The surface covered by this nanobody lay on the helices of FliS, a flagellar secretion chaperone from Thermoleophilia. It combined leucines, isoleucines and a phenylalanine with an arginine and several glutamates.

The target sequence was: MATYAGNQSAAYKQQSILTAPPGRLVVMLYDGCLRFLFQSAYAMREGDRRQSQDRMRRAEAIIDELTVTLDHDRGGEIASRLQGIYAFCRRHLMEAAAEQDPTKIEEVSELLSELREAWAEIAGSEA

The nanobody began as: QVQLQESGGGLVQAGGSLRLSCTTSGFTSINYVLSWFRQAPGEEREFVGAIRWPDGDTDYADSVKGRFTISRDNAKNTFYLQMNSLKTEDTAVYYCAKAKHLLMYRGEEDYEYWGQGTQVTVSS

Numbering ran sequentially along each chain, not by an antibody scheme. All structures and binding effects were computed predictions, and experiments might tell a different story.

The first step, S29G with P54A, came out ahead in the prediction. In CDR1, Ser29 had hydrogen-bonded to target Glu114, whereas glycine only grazed target Glu110. In CDR2, alanine kept proline's contact with target Phe88, and in CDR3, Leu102 gained one with target Leu111. Smaller, more flexible residues may have let the loops settle, though neither replacement was tested alone. This design became the template, the basis for further changes.

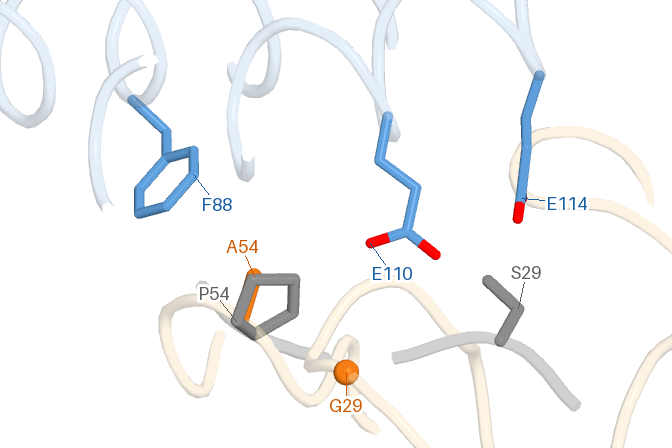
P54A and S29G are shown near target Phe88, Glu110 and Glu114, with old side chains gray, new ones orange and target residues blue. Dashes in these pictures mark polar contacts in a single prediction; the description keeps to bonds found in a majority of the models.

Adding I30S, N31A and D57E was predicted to strengthen binding. In the template, Ile30 had rested against target Phe88 and Glu107, while Asn31 touched target Leu111 and hydrogen-bonded to the Glu107 backbone. Now the pose shifted: Ser30 made a backbone hydrogen bond with target Glu110, Ala31 lay against Glu110 and Leu111, and the binder's Ala54 also reached Leu111. Position 57 had no lasting contact before or after. Trimming CDR1 plausibly allowed a closer fit, and all three replacements entered the template.

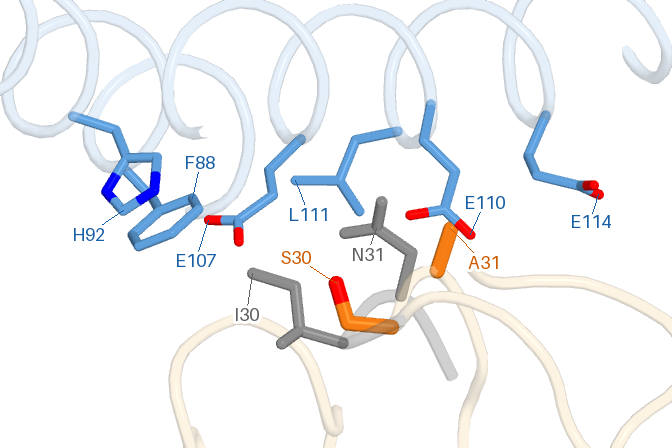
N31A and I30S appear with target Phe88, Glu107, Glu110 and Leu111.

With A31G, L102K and L103Y, the nanobody was predicted to bind far more weakly. Its Leu102 had covered target Leu111, Glu114 and Leu115, while its Leu103 nestled among target Ile78, Arg81, Leu82 and Leu115. The variant could not be placed reliably, but a charge and a bulky ring may have suited this largely greasy patch poorly.

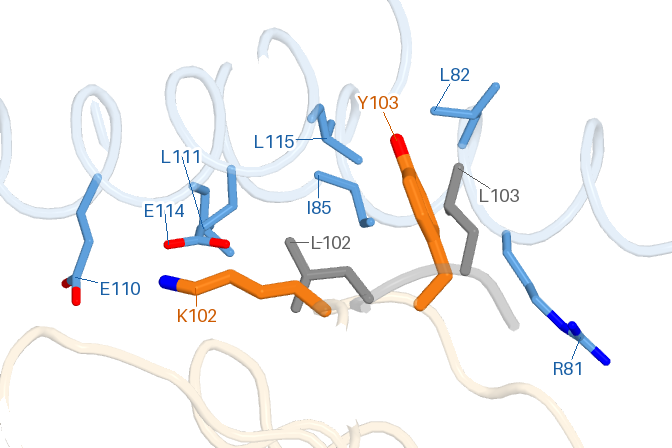
L103Y and L102K are overlaid on the earlier pose, near target Leu82, Leu111 and Leu115.

T28V, S30N and L103D came out far behind. Binder Thr28 had only brushed target Glu110, the partner of Ser30's backbone bond. No dependable pose emerged, though the cost of burying aspartate in Leu103's hydrophobic site was a likely contributor.

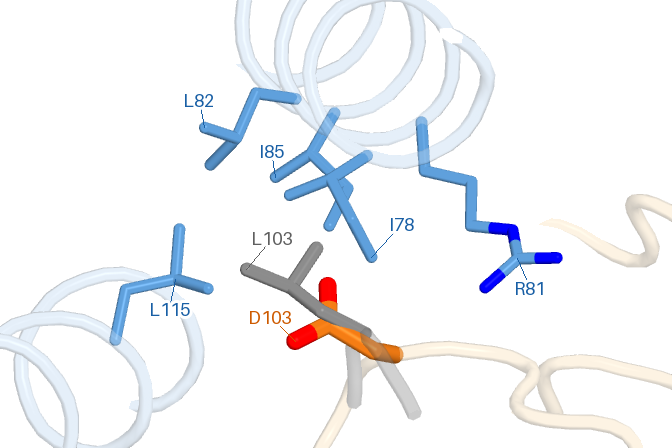
L103D is laid onto the earlier pose among target Ile78, Arg81, Leu82 and Leu115.

The next step, R52H, D55T and L103I, was expected to reduce affinity sharply. In CDR2, Arg52 had leaned on target Ile85 and Asp55 on target Phe88. Isoleucine preserved hydrophobicity at 103 but branched nearer the backbone, so shape may have mattered. With three replacements and no trustworthy pose, the cause stayed open.

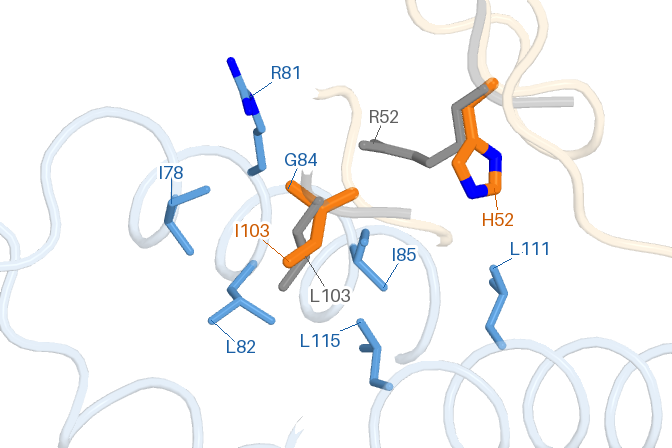
L103I and R52H are superimposed on the earlier pose, beside target Leu82, Ile85 and Leu115.

D55W with R106E was predicted to weaken binding. Tryptophan extended position 55's reach from target Phe88 to Ile85 and Leu111, and Glu106 formed a salt bridge with target Arg81, where Arg106 had brought a like charge. However, binder Ala54 and Leu102 both lost contact with target Leu111. The large ring may have gained its contacts at their expense.

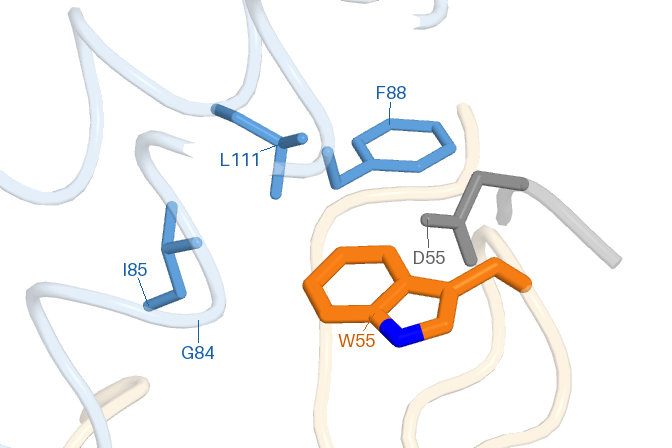
D55W is drawn with target Ile85, Phe88 and Leu111.

The pair D59S and R106H came out behind the template. Binder Asp59's faint contact with target Arg81 disappeared, and His106 merely skimmed target Glu77 and Arg81. Removing the like charge at 106 again brought no net benefit, and these slight contacts did not clearly explain the loss.

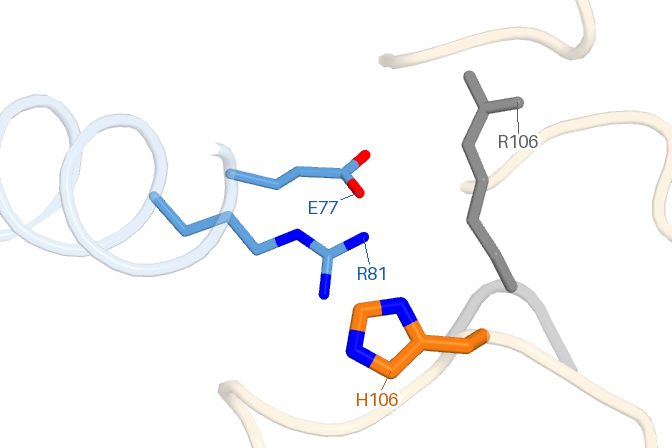
R106H appears beside target Glu77 and Arg81.

For G29F, S30Y and L103D, much weaker binding was predicted. Two small residues next to target Glu110 became aromatic, and aspartate again replaced the well-packed Leu103. Crowding and buried charge were both possible, but there was no reliable pose to inspect.

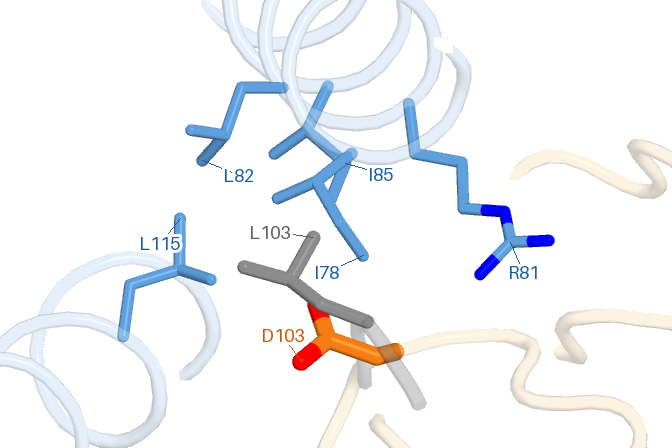
L103D is overlaid on the earlier pose with target Ile78, Leu82 and Leu115.

S30L, L103F and Y105L were expected to reduce affinity greatly. In a shifted pose, Leu30 kept the backbone bond and touched target Phe88 and Glu107. Phe103 held target Leu82 and Leu115 and reached Ala118, but left Ile78 and Arg81. Tyr105 had both packed against and hydrogen-bonded to target Arg81, whereas Leu105 met Ile78 instead. New bonds to that arginine from binder Arg52 and Glu57 apparently could not make up for CDR3 letting go of it.

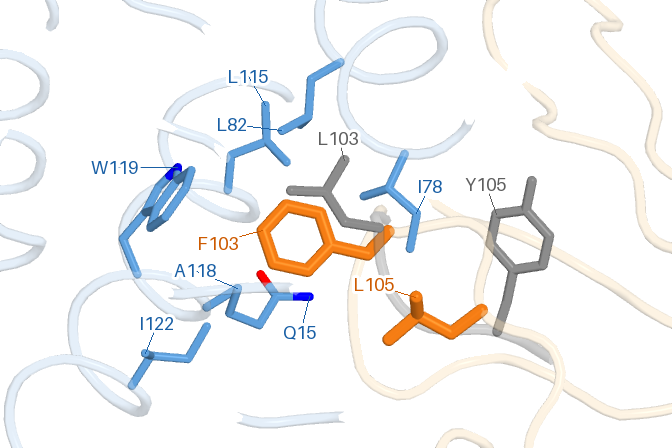
L103F and Y105L are shown near target Ile78, Leu82, Leu115 and Ala118, with the old binder laid onto the new pose.

R52N and Y105N together fell far behind in the prediction, and the binder's placement became uncertain. Asparagine was probably too short to reproduce Arg52's contact with target Ile85 or Tyr105's double hold on target Arg81.

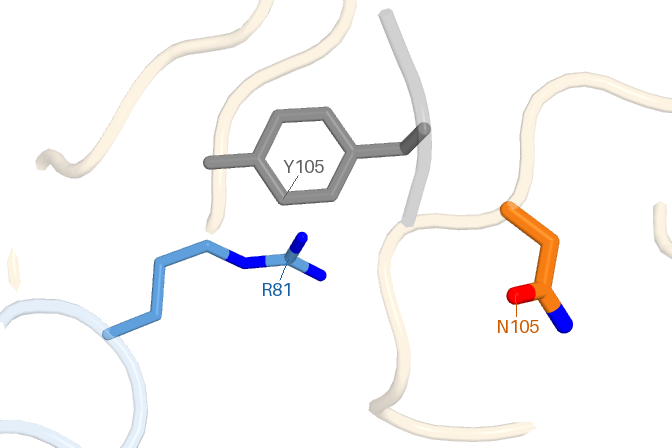
Y105N is shown with target Arg81.

A31G and A54V were predicted to weaken binding substantially. Valine kept alanine's partners, target Phe88 and Leu111. Gly31, however, only grazed target Leu111 and Glu114, and binder Ser30 lost its bond to target Glu110. The methyl group of Ala31 may have helped seat CDR1, although valine's extra bulk could also have contributed.

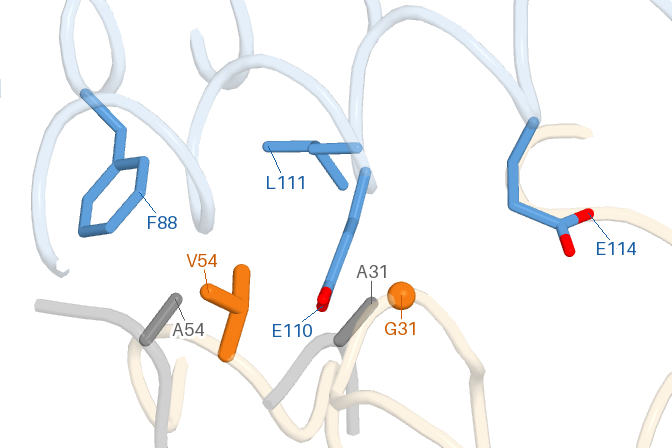
A31G and A54V appear among target Phe88, Glu110, Leu111 and Glu114.

A large drop in affinity was expected from S30Q with L103I. The binder moved, and position 30's backbone bond switched from target Glu110 to Glu107. Ile103 gave up target Ile78, Arg81 and Leu82, lying against Glu114 and Leu115 with a backbone bond to Glu114. This again suggested that even leucine's isomer fitted its site poorly.

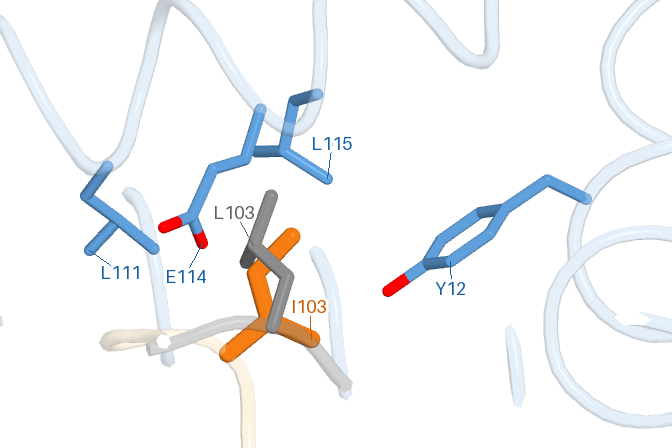
L103I is drawn near target Glu114 and Leu115, with the old binder laid onto the new pose.

The step combining T28S, D55F and Y105S came out far behind, with no credible pose. Position 28 had been marginal, so the likelier causes were a large ring beside target Phe88 or the loss of tyrosine at target Arg81. Serine retained a hydroxyl but lacked the ring and its reach.

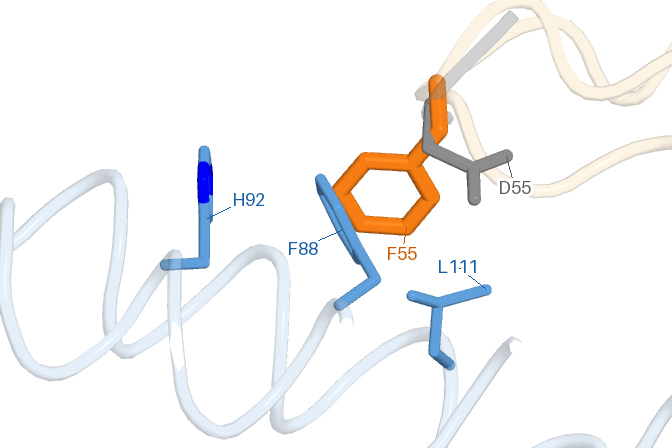
D55F is superimposed on the earlier pose beside target Phe88, His92 and Leu111.

A variant carrying T28V, A31P and Y105E was predicted to bind much more weakly. Its position on the target was unresolved. Proline may have distorted CDR1 where Ala31 had met target Glu110 and Leu111, and glutamate, despite complementing target Arg81 in charge, offered no aromatic face.

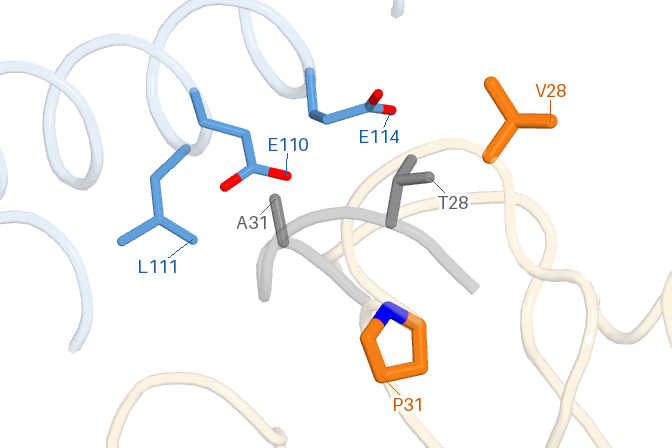
A31P and T28V are laid onto the earlier pose near target Glu110, Leu111 and Glu114.

S30D with A54V was also expected to reduce affinity steeply. Asp30 preserved the backbone bond to target Glu110 but put a negative charge near target Glu107, making repulsion plausible. Val54 still touched target Phe88 and Leu111, yet it had now appeared in two poorly rated variants and may have been too bulky.

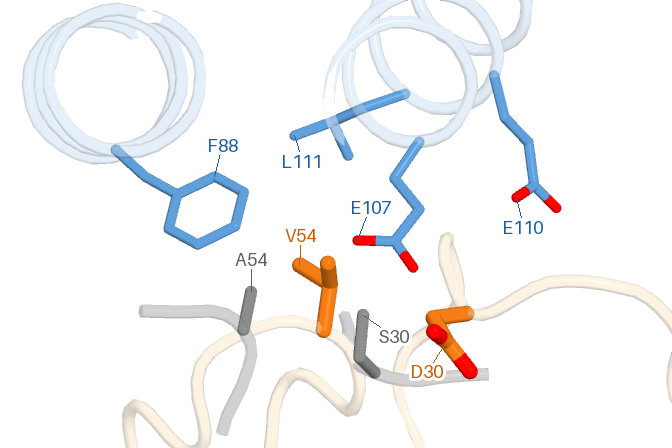
A54V and S30D are shown with target Phe88, Glu107, Glu110 and Leu111.

S30K, L102I and Y105L came out far behind in the prediction. Lys30 formed a salt bridge with target Glu107, Ile102 added target Ile85, and binder Glu57 and Met104 picked up target Arg81. But Leu105 left that arginine for target Ala11, and Leu103 lost target Ile78 along with its packing and backbone bond at Arg81. The new contacts seemed a poor trade for the original CDR3 arrangement.

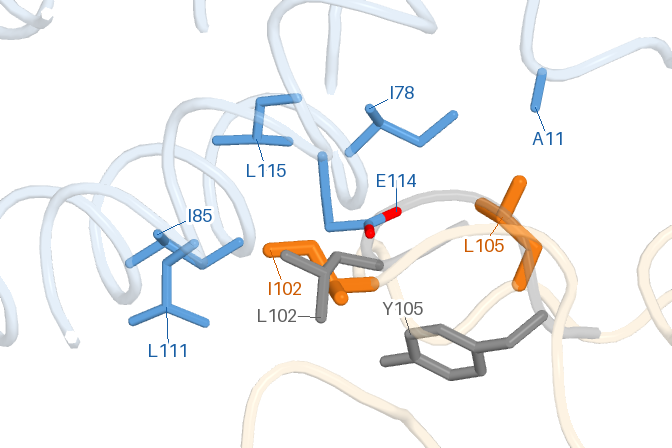
L102I and Y105L appear near target Ala11, Ile78, Ile85 and Leu115, with the old binder laid onto the new pose.

The best design was therefore the template from the second step, carrying S29G, I30S, N31A, P54A and D57E. It was predicted to bind far more tightly than the starting nanobody, with moderate confidence in the modelled interface.

Its sequence was: QVQLQESGGGLVQAGGSLRLSCTTSGFTGSAYVLSWFRQAPGEEREFVGAIRWADGETDYADSVKGRFTISRDNAKNTFYLQMNSLKTEDTAVYYCAKAKHLLMYRGEEDYEYWGQGTQVTVSS

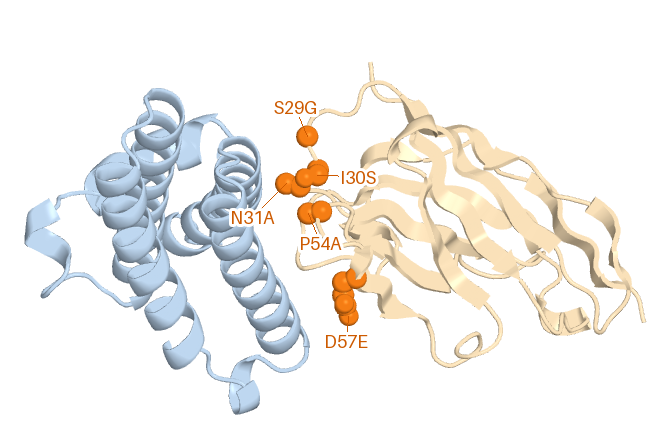
The whole final complex shows the target in pale blue and the binder in pale orange, with side chains that differ from the start as orange spheres.

So what did this target want? The predictions favored a hydrophobic CDR3: Leu102 over target Leu111, Glu114 and Leu115, Leu103 among target Ile78, Arg81, Leu82 and Leu115, and Met104 on target Ile78, with Tyr105 offering both a ring and a hydrogen bond to target Arg81. They also favored small residues at binder positions 29 to 31 and 54, close against target Glu110, Leu111 and Phe88, while Arg52 and Asp55 remained on target Ile85 and Phe88.

Because replacements always came in groups, the warnings about single positions were inferences. The predictions argued against exchanging Leu103 or Tyr105, enlarging the small residues, stripping Ala31 to glycine, or placing an acid near target Glu107. Added salt bridges and larger rings did not pay off when existing packing was lost along the way.